Variants of a minibinder against PF1734

The target was PF1734, an uncharacterized HTH-type transcriptional regulator from Pyrococcus furiosus.

Target sequence: MEIDDLDRKILSLLIEDSRLSYREIAKKLNVAVGTIYNRIKKLEDMGVIQGFTVKLNYEKLGYELTAIIGIKAQGKKIREIERIIARDKHVTCVYDVTGEYDIIVIAKFRSREDMNRFVKSVLSVDGVEKTNTHVALEIVKEDFRLEP

Starting binder sequence: SLGALVAEYRRAADRRDERRIYRVQRRIVRFMHEAAERDPSLAGDVRQLIALFTDVFKHDDGPDNDNDEVFYRPLYPAVAFLEVLAERVDAAQ

Here is the predicted structure of the unmutated complex.
Amino acid sequence: MEIDDLDRKILSLLIEDSRLSYREIAKKLNVAVGTIYNRIKKLEDMGVIQGFTVKLNYEKLGYELTAIIGIKAQGKKIREIERIIARDKHVTCVYDVTGEYDIIVIAKFRSREDMNRFVKSVLSVDGVEKTNTHVALEIVKEDFRLEP
Amino acid sequence: SLGALVAEYRRAADRRDERRIYRVQRRIVRFMHEAAERDPSLAGDVRQLIALFTDVFKHDDGPDNDNDEVFYRPLYPAVAFLEVLAERVDAAQ
């Protein structure tokens, strides 16, 4: 199964407004509703569509702090450390990276106390050598949508 | 205006309203970046402001530094800088 132009157009509509009905998508793209149903099912079966959710403004939910955290760790321990960190409810991204640090973490917190507690907990994990925390002064853009 | 934002920031600092401090700080940073786009002579002021805000959020991944005095005391040099800057910036409007 491969992605074609119609599939990409469906995805483009859905990333802008996933509450569109199949009938609305079919009308916009001038195809049968059954075609849209079959294509969305295909895209789900392929794992291209991983699910449907809502986009939230976390600042309005009290997440006033966004931190970018570099972690330097013993090589043998990196994957275990990544698994531990990925489970933390404050963490939105964990990247295994090149460069000075081994792991880059993006996390959001409601308070400085929560952020400090998280950083201390990371430093306590076996194999973690040091961390470096950058607090965002402004979030200029935070959007994972790309053109399909 | 910058003066209005700075007044709000001082009130938030006086009340130790942590969440409002962060909100107003973001608004001040955005305001100053936008102002510096229109007036490049403000670039140095933006750099100084960022340095002062960095001191507020300084994290040493070593010893425990989550004491309230460590967080709230450094706000007032930033407030003082901003109050002087706001008079200049708002007067140029």

All structures, and the direction of every change in binding, were computed predictions that were not checked by experiment.

The first variant combined E18N in the binder's second helix with N67Q in a loop, and it scored as poorly as the starting design. One mutation removed a negative charge and the other lengthened an amide side chain. Neither design could be placed reliably on the target, so the start remained the parent.

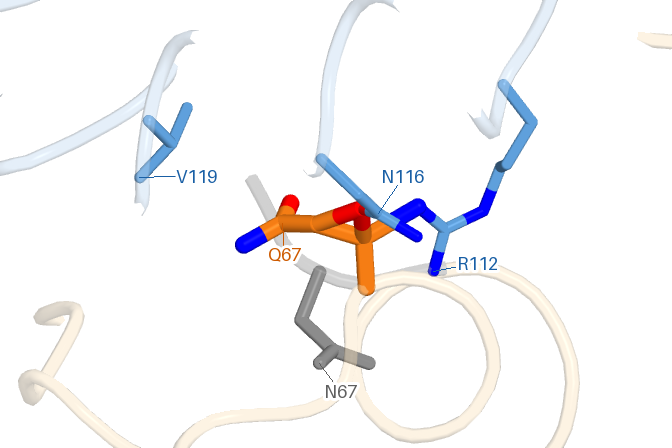
N67Q near target Arg112, Asn116 and Val119, with the old binder laid onto the new pose, the old side chain in gray, the new one in orange and target residues in blue. Only one of the repeated predictions is pictured each time, with dashes for its possible hydrogen bonds; the text counts only contacts that most of the models share.

R47E in the third helix, together with E87V in the fourth, left the score equally poor. Reversing one charge and replacing another with a small hydrophobic group produced no credible binding mode, and both mutations were dropped.

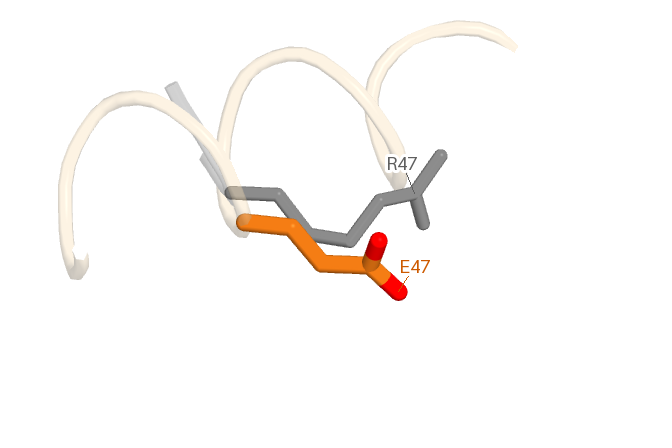
R47E, with no target residue near enough to be drawn.

With R23L in the second helix, the design was neither superior nor inferior by the score. Leucine offered a nonpolar surface in place of a positive charge, but the binder's position on the target stayed uncertain.

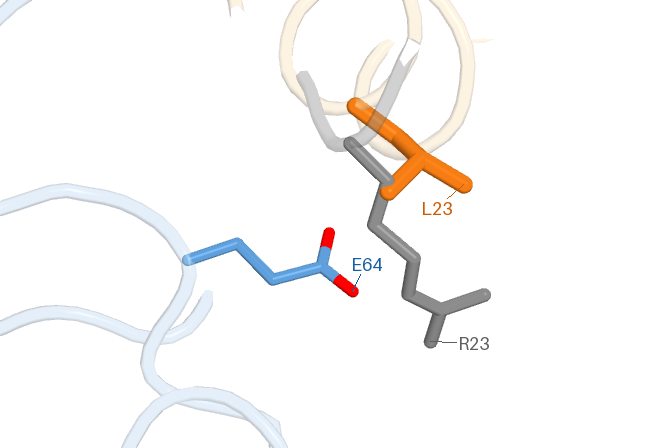
R23L beside target Glu64.

R30Y, two turns along the same helix, also made no difference to the score. The aromatic ring did not resolve how the proteins met, and the parent kept its arginine.

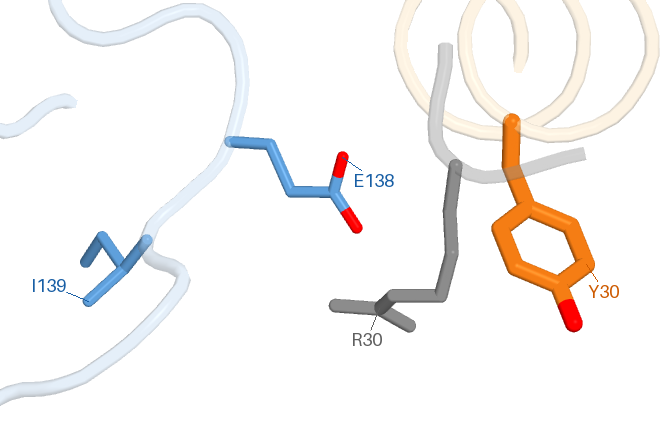
R30Y with target Glu138 and Ile139.

Y22F, again in the second helix, ranked level with the parent. Removing the hydroxyl was not enough to give a dependable model of the complex, so there were no contacts to compare and the variant was set aside.

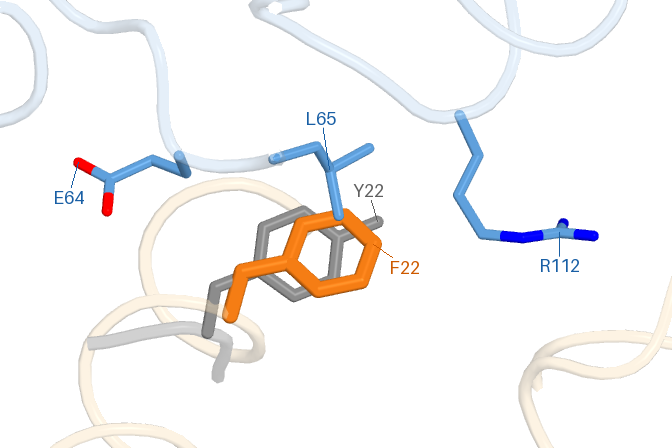
Y22F with target Glu64, Leu65 and Arg112.

The mutation D61N, in the loop after the third helix, scored just as poorly as the parent. It neutralized an acid while preserving its shape, and the placement remained unresolved. The starting sequence was still the parent.

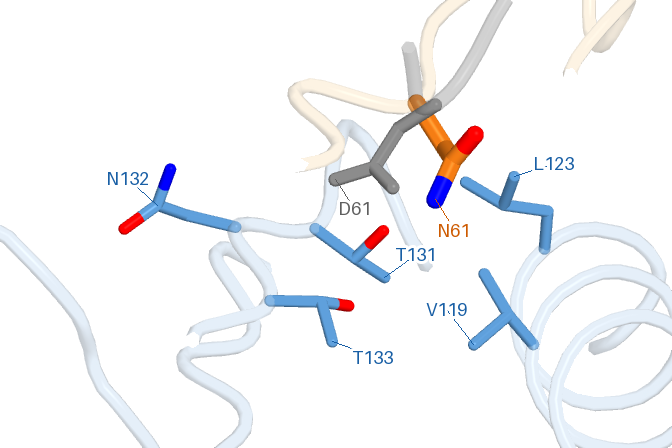
D61N with target Val119, Leu123, Thr131, Asn132 and Thr133.

D60I, at the end of the third helix, increased predicted affinity greatly. The binder now took up a defined position, with its Ile60 against target Met115, Val119 and Thr133. These residues form a largely nonpolar patch between a helix and a strand. An aspartate there would have to shed water without a compensating charge, whereas isoleucine benefits from burial, which probably explains the difference. This variant became the parent.

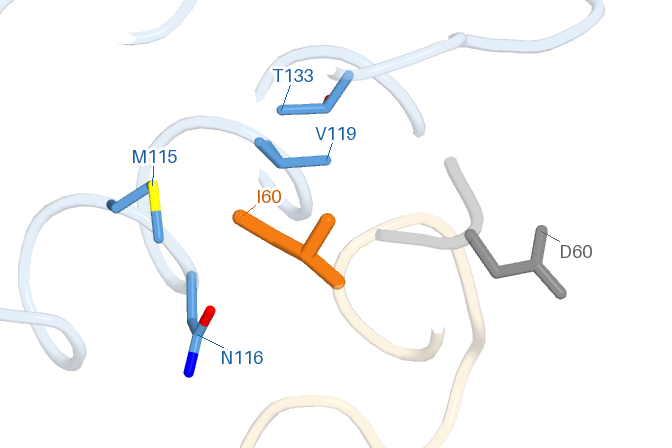
D60I with target Met115, Asn116, Val119 and Thr133, the old binder superimposed on the new pose.

Y22F was then paired with the loop mutation D66G, and the variant was superior by the score. Binder Tyr22 had rested against target Glu64 and Leu65, and Phe22 kept those contacts while also reaching target Arg112. Binder Asp66 had formed a salt bridge with target Lys120, whereas Gly66 only grazed target Asn116. Elsewhere, binder Glu18 exchanged a hydrogen bond to the backbone of target Arg112 for a salt bridge with that residue, and the backbone of binder Asn65 lost a hydrogen bond to target Asn116.

A less polar ring or a more flexible loop could have helped, but neither mutation can be credited separately. The earlier test of Y22F alone says little, since it was made in a binder with no settled position. Both mutations were carried forward.

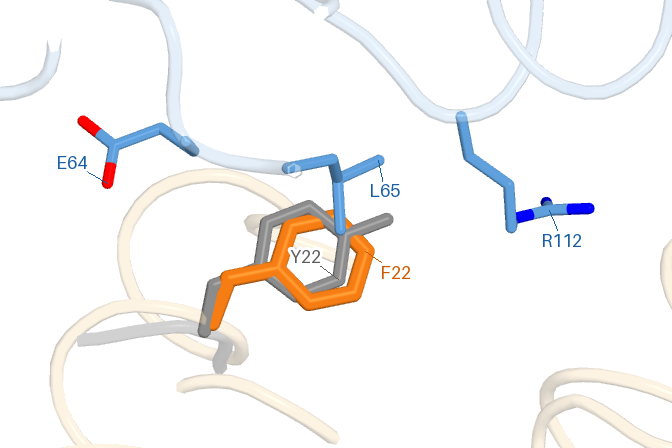
Y22F against target Glu64, Leu65 and Arg112.

Predicted affinity decreased sharply with the loop mutations D61Y and N65Q. In the parent, binder Asp61 hydrogen-bonded to target Thr131 and Thr133, including the backbone of the latter. Binder Asn65 bonded to the backbone of target Asn116 and also lay against target Lys120. The variant could no longer be docked with confidence. A bulky ring and a longer amide may both have been poor fits for these close polar contacts, although their shares of the loss are unknown. Neither was kept.

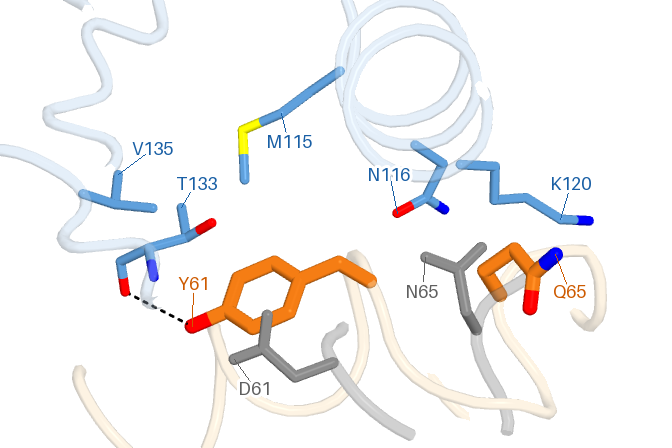
D61Y and N65Q with target Met115, Asn116, Lys120, Thr133 and Val135, the old binder overlaid on the new pose.

F53L in the third helix increased predicted affinity. Both the old and the new side chain touched target Leu137, and the only other change was that binder Phe57 lost contact with target Leu65. The contacts therefore do not explain the gain, though the smaller, more flexible leucine may have fitted the space more easily. Leu53 was retained in the new parent.

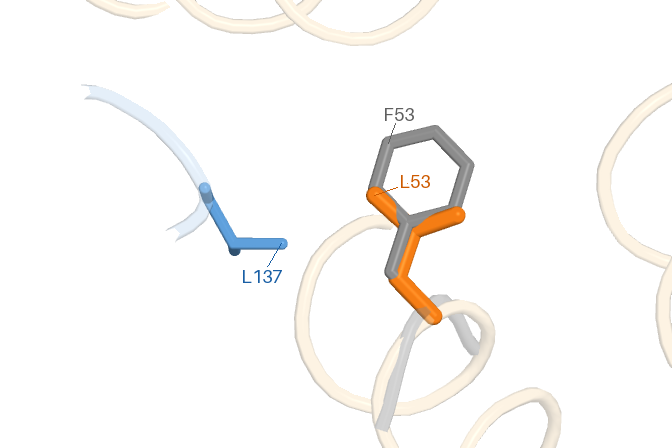
F53L next to target Leu137.

A variant carrying F22L and R30Y in the second helix was inferior by the score. Binder Phe22 had spanned target Glu64, Leu65 and Arg112, but leucine reached only Leu65. Binder Arg30 had made a salt bridge with target Glu138, which tyrosine merely brushed. Binder Arg19 also came away from target Glu64, and binder Arg26 lost its salt bridge to target Glu59 and its hydrogen bond to the Glu64 backbone. A new bond from binder Glu18 to the backbone of target Arg112 apparently did not compensate. Reduced packing and lost charge pairing were both plausible causes, and the parent was kept.

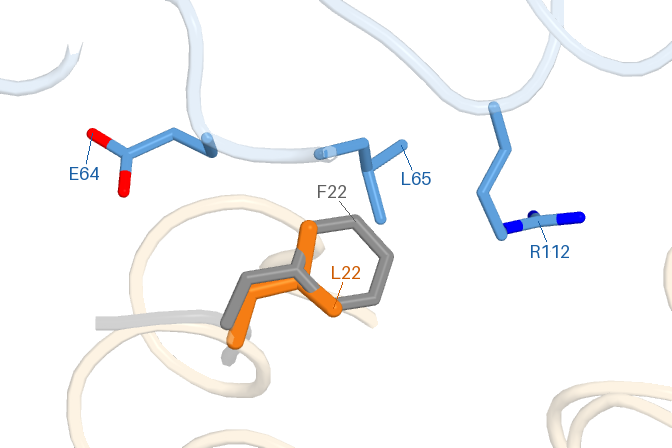
F22L with target Glu64, Leu65 and Arg112.

F57Y in the third helix left predicted affinity about the same. Binder Phe57 had contacted target Met115 and Val135, while tyrosine held only Val135. Binder Glu18 gained a hydrogen bond to the target backbone at Arg112, as did binder Arg19 at Gly62 and Arg110. Against that, binder Glu18 and Phe22 no longer packed against target Arg112, nor binder Arg19 against target Glu64. The polar gains may have roughly offset the lost packing, and the mutation was not adopted.

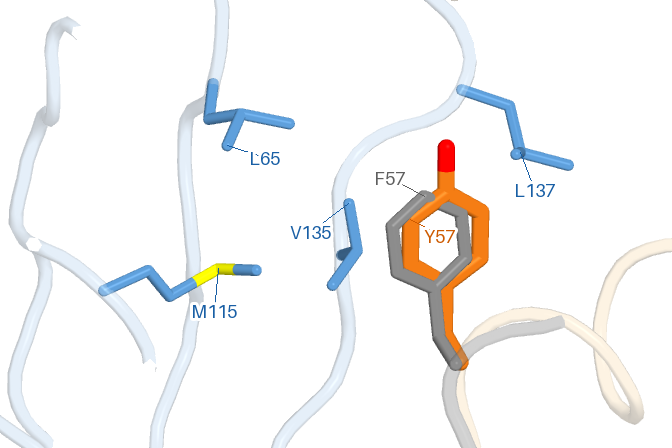
F57Y among target Leu65, Met115, Val135 and Leu137.

The I60L variant was comparable to the parent by the score. Leucine still met target Met115 and Thr133 but touched Asn116 in place of Val119, and binder Phe22 lost its contact with target Glu64. The tie suggests that this patch needs an aliphatic group of about this size and is tolerant of where it branches. Ile60 stayed in the parent.

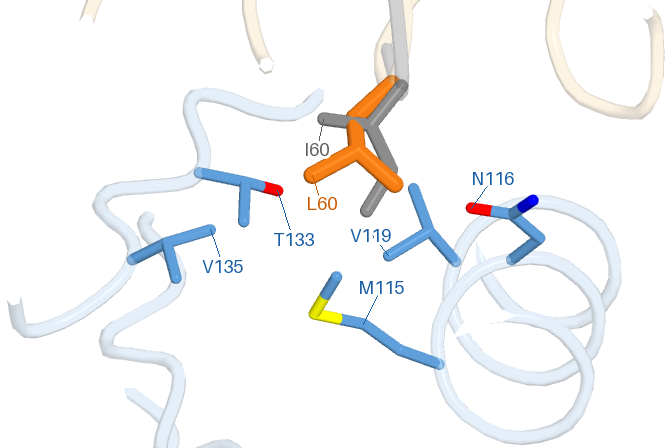
I60L with target Met115, Asn116, Val119, Thr133 and Val135.

Combining F22K in the second helix with Y72W in the fourth caused a large decrease in predicted affinity. Binder Lys22 stayed against target Glu64 and hydrogen-bonded to its backbone, but gave up the ring's contacts with target Leu65 and Arg112. Binder position 72 made only glancing contact with that arginine as either tyrosine or tryptophan. Along the second helix, Glu18 and Arg19 lost packing contacts and Arg26 lost its bond to the target backbone, although binder Ile60 picked up target Asn116. The contacts point to the missing ring at position 22, but a cost from the tryptophan cannot be excluded. Both mutations were discarded.

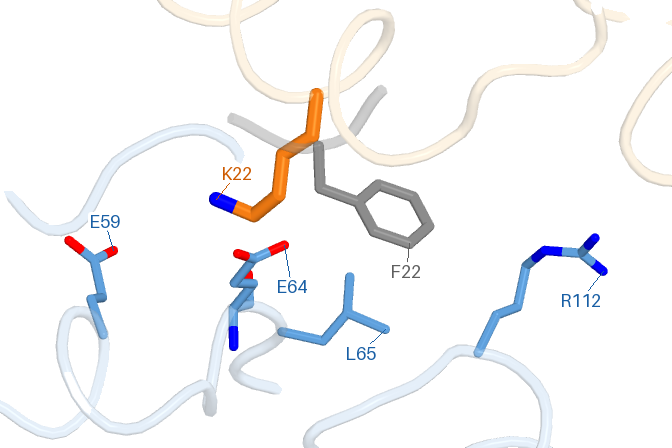
F22K with target Glu59, Glu64, Leu65 and Arg112.

D61N, repeated on the current parent, was far inferior by the score. Asparagine kept the hydrogen bond to the backbone of target Thr133 and added one to Asn132, but lost those that aspartate had made to the side chains of Thr131 and Thr133. Binder Phe57 and Ile60 both came off target Met115, and binder Val29 left target Leu137. New contacts from binder Phe57 to Leu137 and from binder Glu18 to the backbone of target Arg112 did not make up the difference.

A carboxylate accepts hydrogen bonds at both oxygens, which probably suited the threonine hydroxyls and helped seat the neighbouring hydrophobic residues. The same mutation had likely seemed harmless in the starting design because there was no defined interface to disturb. The parent kept Asp61.

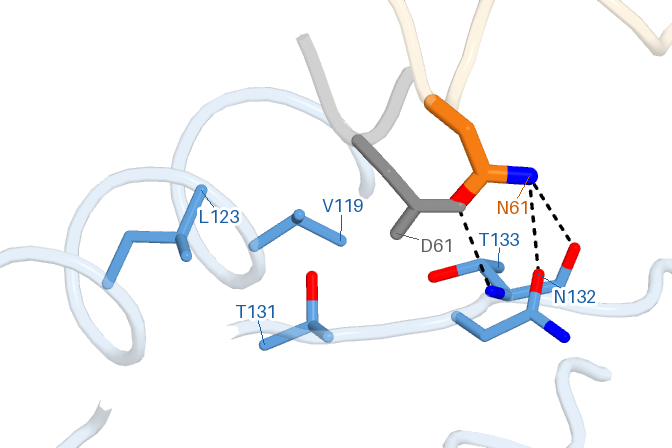
D61N beside target Thr131, Asn132 and Thr133, with Val119 and Leu123 also drawn.

The best design overall was the F53L variant, which also carried Y22F, D60I and D66G. Its predicted affinity was far higher than that of the start, and its interface was modelled with moderate confidence.

Final binder sequence: SLGALVAEYRRAADRRDERRIFRVQRRIVRFMHEAAERDPSLAGDVRQLIALLTDVFKHIDGPDNGNDEVFYRPLYPAVAFLEVLAERVDAAQ

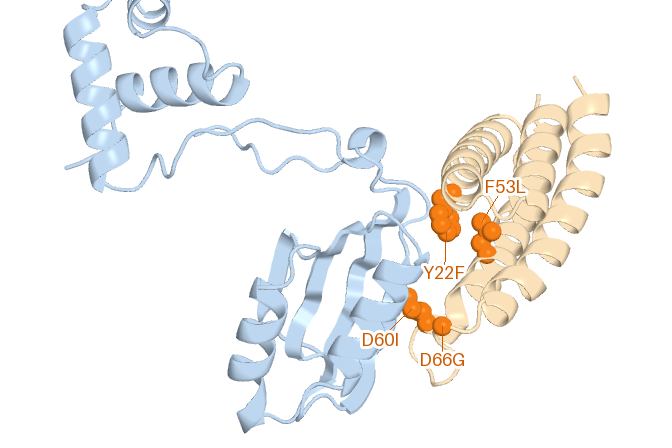
The final complex, with the target in pale blue, the binder in pale orange and the side chains that differ from the start as orange spheres.

The predictions favor a binder with an aliphatic side chain at position 60 and an aspartate at 61. Isoleucine and leucine served about equally against target Met115 and Thr133, while the aspartate engaged target Thr131 and Thr133. Leucine was preferred to phenylalanine at binder position 53, facing target Leu137, and either phenylalanine or tyrosine was accepted at 57, facing target Val135. Phenylalanine was the best-supported choice at binder position 22, over target Glu64, Leu65 and Arg112, though that evidence came from paired mutations, as did the evidence for glycine at 66.

Around this core, the modelled interface favors complementary charges, with binder Arg19, Arg26 and Arg30 facing target Glu64, Glu59 and Glu138, and binder Glu18 and Asp68 facing target Arg112. These pairs were not tested individually in a well-placed binder. The predictions argue most clearly against aspartate at binder position 60 and asparagine at 61, and they also disfavor the combinations D61Y with N65Q, F22K with Y72W, and F22L with R30Y.